Biochemist: The target is an ArsR family transcription regulator from Bacillales, possibly a single domain of it: MQDIFKAMADPTRREIISILIQQDLTVKEINKRINIPDSTLSHHLEILYRSGLVSKRRSGTFILYSASLSVLEEFIAFISLKFTKT

The starting nanobody, numbered sequentially, is: QVQLVESGGGLVQAGGSLRLSCAASGSAVSENSLGWYRQAPGKQRELVAAILKLGNLDYADSVKGRFTISRDNAKNTVYLQMNSLKPGDTAVYYCNLVSVRPLIVSDYWGQGTQVTVSS

The predicted pose of the binder on its target:
Amino acid sequence: MQDIFKAMADPTRREIISILIQQDLTVKEINKRINIPDSTLSHHLEILYRSGLVSKRRSGTFILYSASLSVLEEFIAFISLKFTKT
Amino acid sequence: QVQLVESGGGLVQAGGSLRLSCAASGSAVSENSLGWYRQAPGKQRELVAAILKLGNLDYADSVKGRFTISRDNAKNTVYLQMNSLKPGDTAVYYCNLVSVRPLIVSDYWGQGTQVTVSS
């Protein structure tokens, strides 16, 4: 859970998640929307991947990224259980 | 309709053990997150233990090492194993089921089961 909180703390990473909820995208396609240096985007995607908030798969010669809806739902359930019932 | 029924409460001496059960109907415990809460008279309700859909666990500091939350998907039931019980564990225990689909939160409560720990 701590890694998910750390990954969510950055506004660029939250925007990447919002984009990927709508559609699976390659790094190039993500950067058309975010428009940041490639090394910075790669760093953000690694943090998101290690946290479980995104997954990736090979599609031909490209890597496709996906938002992990199940991890997002678990994060929301944790917030609900921990903070909204006391 | 989602319904939760707690059972397994009762009177036990300090140092004893109880296992609480939360039997669910209308939704699968394997597809949801659940928590056990307790409330003693004059106290605020507190989260005791949680089991998240993907298997992550959370415990209140006051029960770590003594209580274990688990689920049995075949019986559609979540358990709270309570060991080394103390008088301070005396409370009504409630289970709660949280469903997040698709990113909409719904929650459901059981009726509660009394646990009384005598010294």

Structural biologist: All structures and binding effects here come from computed models of the complex, not from measurements.

Biochemist: What does V98L, in the binder's CDR3, do?

Structural biologist: It scores level with the parent and is not kept. Valine already rests against target A77 and L81. The longer leucine also reaches S80 on that helix, without evident benefit.

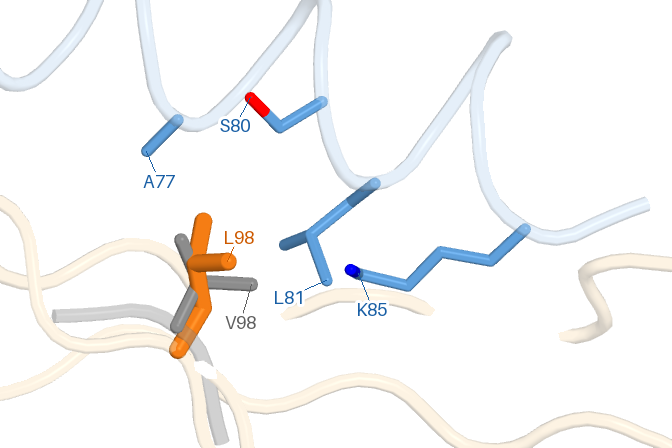
V98L beside target A77, S80, L81 and K85, with the old side chain gray, the new orange and target residues blue. The close-ups each come from a single predicted structure, whose polar contacts are dashed; the discussion ignores those that don't recur across predictions.

Biochemist: And P102G/D107Q, also in CDR3?

Structural biologist: The pair is predicted to be tolerated, leaving the parent in place. Position 102 only grazes target E73 either way. Glutamine trades the salt bridge to target K85 for a hydrogen bond to T84. Other K85 contacts go too, perhaps offset as binder R45 shifts to target T86 and binder K53 pairs with E73.

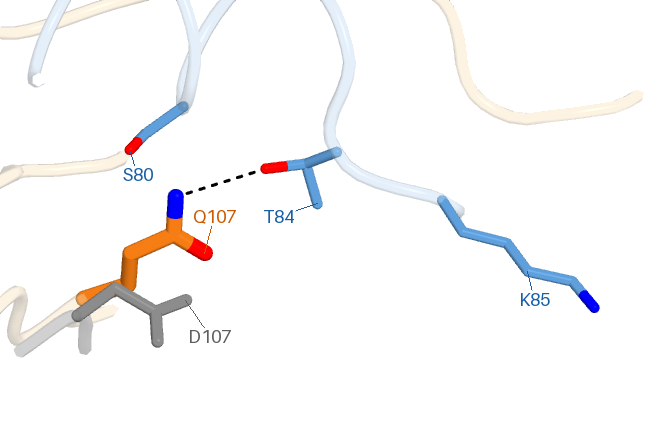
D107Q with target S80, T84 and K85.

Biochemist: What about L103F/D107R?

Structural biologist: It is a poorer predicted binder, with no reliable placement on the target. In the parent, L103 touches target L69 and I76, while D107 pairs with target K85. Arginine might repel that lysine, but this trial cannot separate the changes.

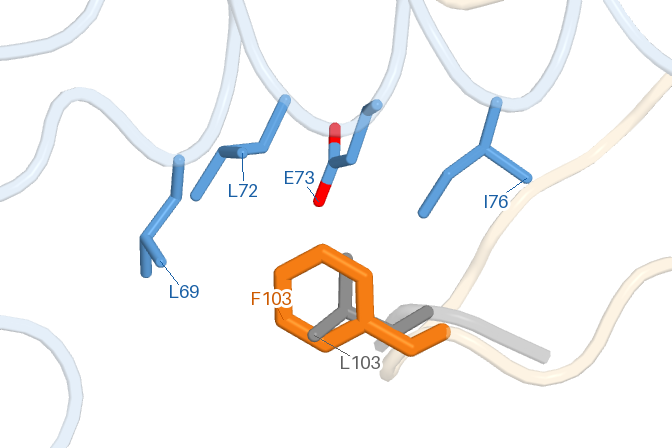
L103F with target L69, L72, E73 and I76.

Biochemist: How does S33D/L52T fare?

Structural biologist: It scores far below the parent, and its pose is uncertain. Binder S33, in CDR1, skirts target A77 and L81; binder L52, in CDR2, lies against target E74 and F78. Adding charge and shrinking a hydrophobic side chain could both suit this largely nonpolar patch badly.

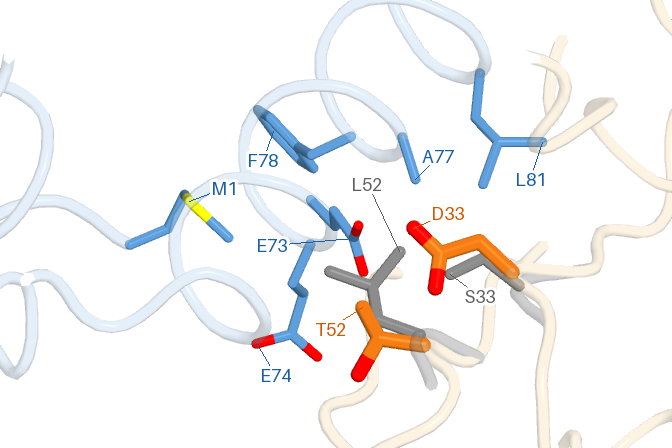
S33D/L52T overlaid on the parent's pose, with target M1, E73, E74, A77, F78 and L81.

Biochemist: What happens with L54V/R101K?

Structural biologist: Predicted binding is essentially unchanged, so the parent stays. In CDR2, the shorter valine keeps target E74 but loses S70 and V71, suggesting those contacts are dispensable here. Lysine at 101, like arginine, hardly meets target E73.

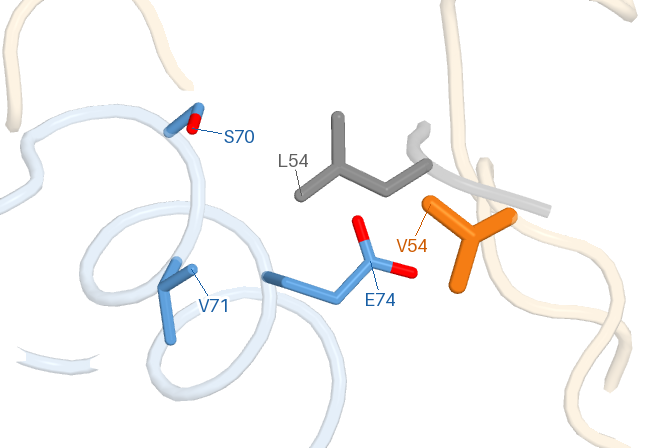
L54V with target S70, V71 and E74.

Biochemist: And the CDR3 pair N96G/P102T?

Structural biologist: The modelled interface deteriorates sharply, leaving no dependable pose. The parent's N96 lies against target K85, whereas P102 is peripheral. Glycine removes that side chain, and both changes could loosen the loop.

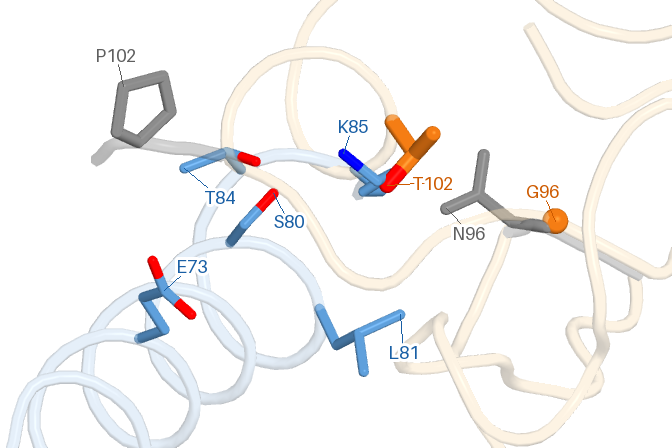
N96G/P102T overlaid on the parent's pose, with target E73, S80, L81, T84 and K85.

Biochemist: What does L54K/V98G give?

Structural biologist: A far poorer predicted binder, whose placement is unresolved. Lysine might have complemented target E74, but it replaces a leucine that also touches S70 and V71. Glycine removes the side chain covering target A77 and L81. Either change could be responsible.

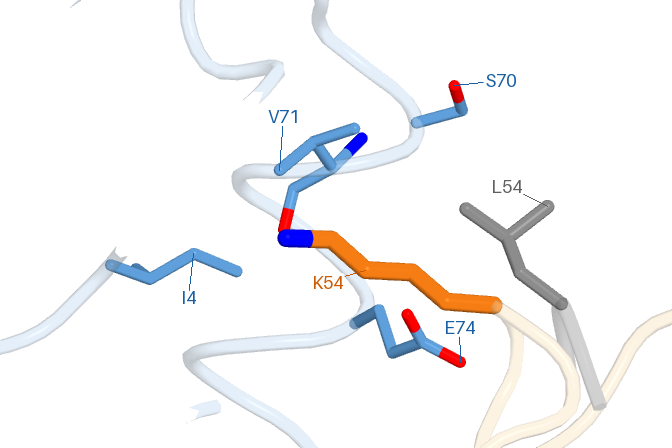
L54K overlaid on the parent's pose, with target I4, S70, V71 and E74.

Biochemist: How about R101T alone?

Structural biologist: It scores about the same and is not adopted. Neither side chain does more than brush target E73, so 101 seems permissive. Binder K53 gains a salt bridge to E73 without a clear payoff.

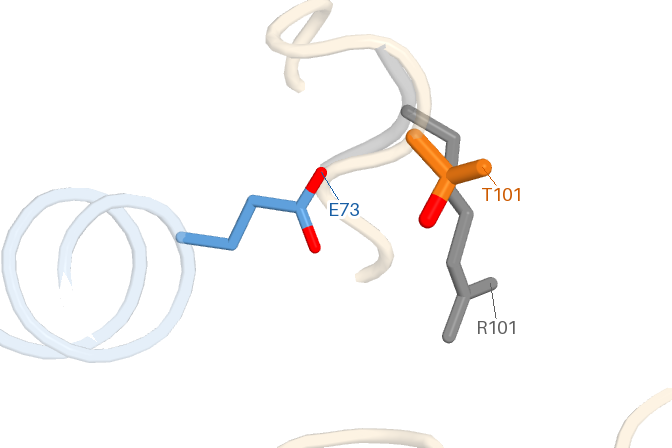
R101T with target E73.

Biochemist: What about K53R/D58M, in CDR2?

Structural biologist: The modelled interface improves, and this becomes the parent. Where lysine made little contact, R53 forms a salt bridge with target E73, and its backbone hydrogen-bonds to E74. Methionine gives up aspartate's salt bridge to target K82 but lies along F78, L81 and K82, plausibly a better match for their hydrocarbon surfaces. Nearby contacts also shift, including a new hydrogen bond from binder N96 to target K85. Neither change can take sole credit.

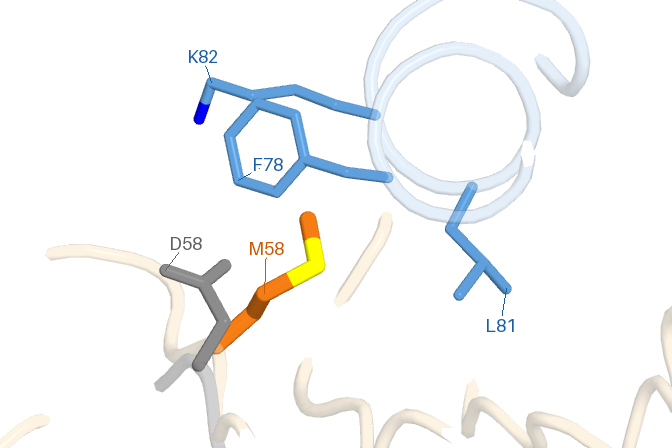
D58M with target F78, L81 and K82.

Biochemist: On that parent, what does L54N/N96R do?

Structural biologist: It is predicted to be damaging. N54 hydrogen-bonds to target E74 but loses S70. R96 leaves target K85 for the backbone of S80, and binder D107 loses its salt bridge to K85. A long, positive side chain may disturb the arrangement around that lysine.

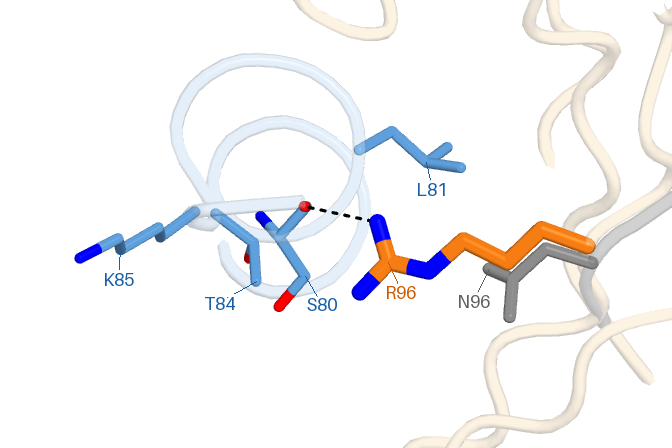
N96R with target S80, L81, T84 and K85.

Biochemist: And L103V?

Structural biologist: It scores below the parent. Leucine reaches target L69 and I76, while valine holds no consistent contact. As a lone change, it suggests that this hydrophobic patch requires reach.

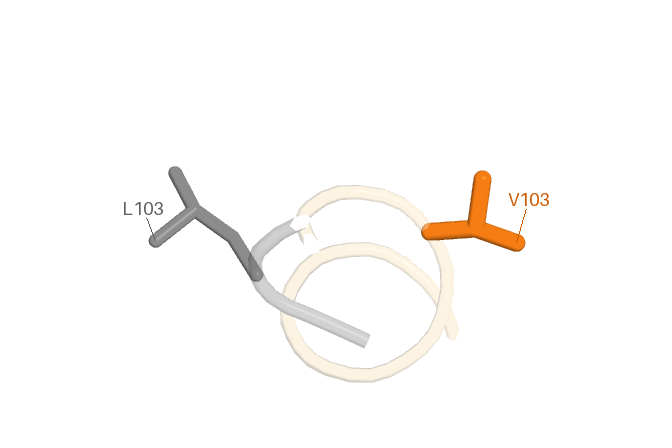
L103V, with the parent overlaid on the new pose and no target residue near enough to draw.

Biochemist: How does N96E/V100H fare?

Structural biologist: It is predicted to be severely damaging, and no trustworthy pose emerges. The parent's V100 nestles against target E73, I76 and A77, where histidine may be too bulky or polar. Glutamate could in principle pair with target K85, but it replaces an asparagine already hydrogen-bonded there, so the cause stays open.

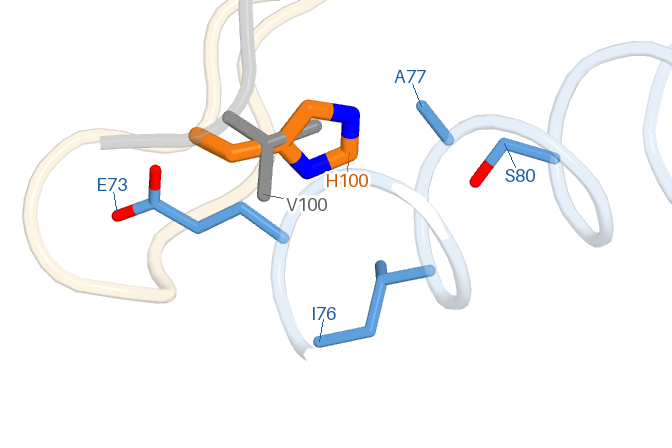
V100H with target E73, I76, A77 and S80.

Biochemist: What happens with L34F/P102R?

Structural biologist: It is a better predicted binder and becomes the parent. Position 34, in CDR1, remains at the fringe of target L81. R102 gains a backbone hydrogen bond to target E73, possibly because replacing proline frees an amide NH. Binder V98 also regains target A77, a contact lost with K53R/D58M. An indirect contribution from F34 remains possible.

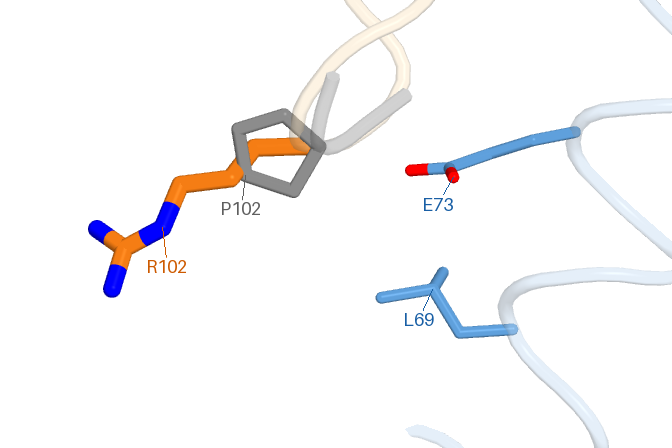
P102R with target L69 and E73.

Biochemist: And S33T/L52F?

Structural biologist: The modelled interface deteriorates. T33 now touches target A77 and L81, and F52 adds L81 to leucine's contacts. However, binder M58 loses L81, and binder R53 loses its backbone bond to target E74. The extra bulk may displace useful neighbors.

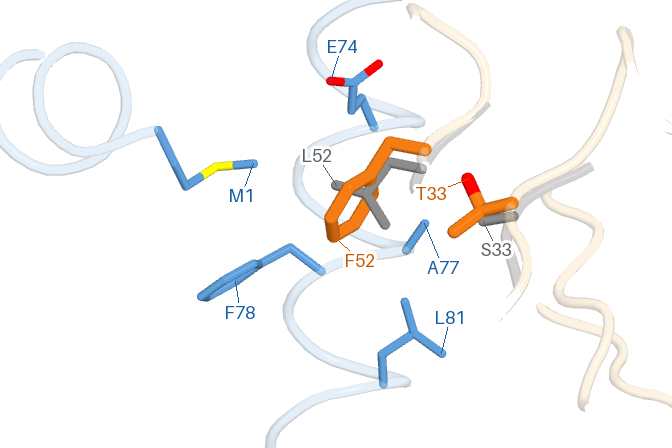
S33T/L52F with target M1, E74, A77, F78 and L81.

Biochemist: What does L103F do alone?

Structural biologist: It is predicted to be advantageous and is carried forward. The ring keeps target L69 and I76 and adds L72 and E73, apparently filling the patch more fully. This casts suspicion on D107R in the earlier pairing, although the parent differs too.

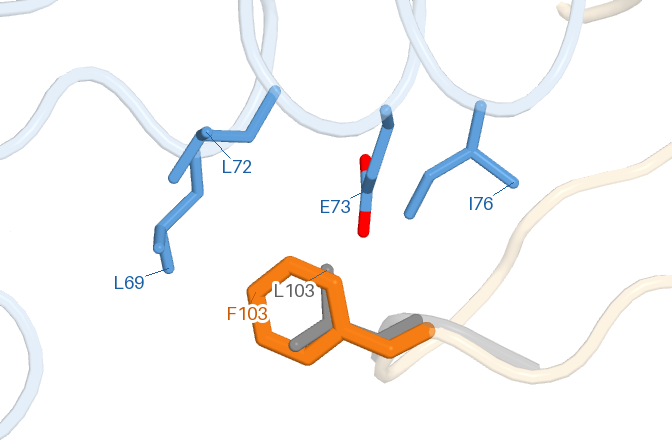
L103F with target L69, L72, E73 and I76.

Biochemist: What about L54H/F103I?

Structural biologist: It scores far below the parent. Histidine keeps target E74 but loses S70 and V71, both touched by leucine in this parent. Isoleucine retains only target I76. Binder R53 also loses its bond to E74, and binder M58 its contact with target K82. Reduced coverage at 103 fits the valine result, though histidine may share the blame.

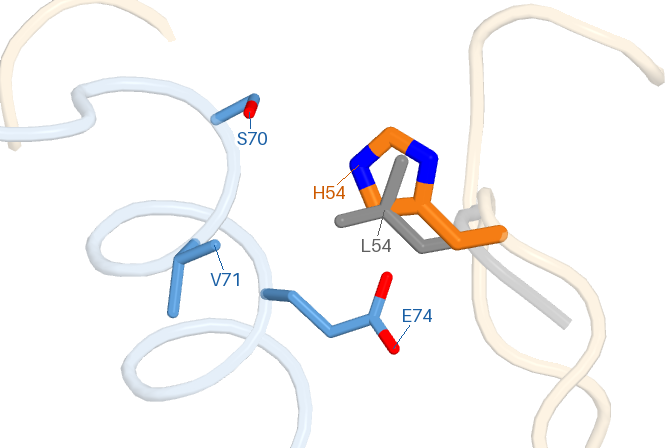
L54H with target S70, V71 and E74.

Biochemist: Which design is best overall?

Structural biologist: The one carrying L34F/K53R/D58M/P102R/L103F. It scores far above the start, with a moderately confident predicted interface: QVQLVESGGGLVQAGGSLRLSCAASGSAVSENSFGWYRQAPGKQRELVAAILRLGNLMYADSVKGRFTISRDNAKNTVYLQMNSLKPGDTAVYYCNLVSVRRFIVSDYWGQGTQVTVSS

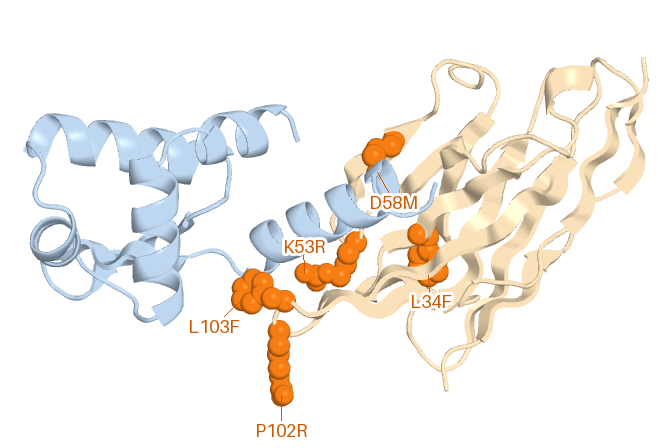
The final complex, with the target pale blue, the binder pale orange and side chains changed from the start as orange spheres.

Biochemist: So what does this target want from a binder?

Structural biologist: The predictions favor hydrophobic coverage of the target helix from L69 to K82. The clearest preference is at binder 103, where phenylalanine outscores leucine and valine falls short. Valines at 98 and 100 and leucines at 52 and 54 extend that coverage, with leucine tolerated at 98 and valine at 54. Methionine at 58 is favored together with R53, and R102 together with F34.

Polar contacts complete the model. The binder's backbone at 53, 54 and 102, along with N56, engages target E73 and E74. Binder N96 and D107, with framework Y37, R45 and W109, surround target K85, although its salt bridge appears replaceable.

The predictions argue against shortening 103. With less certainty, since these changes come in pairs, they also disfavor replacing N96, altering S33 and L52 together, and placing glycine at 98, histidine at 100, arginine at 107 or polar side chains at 54.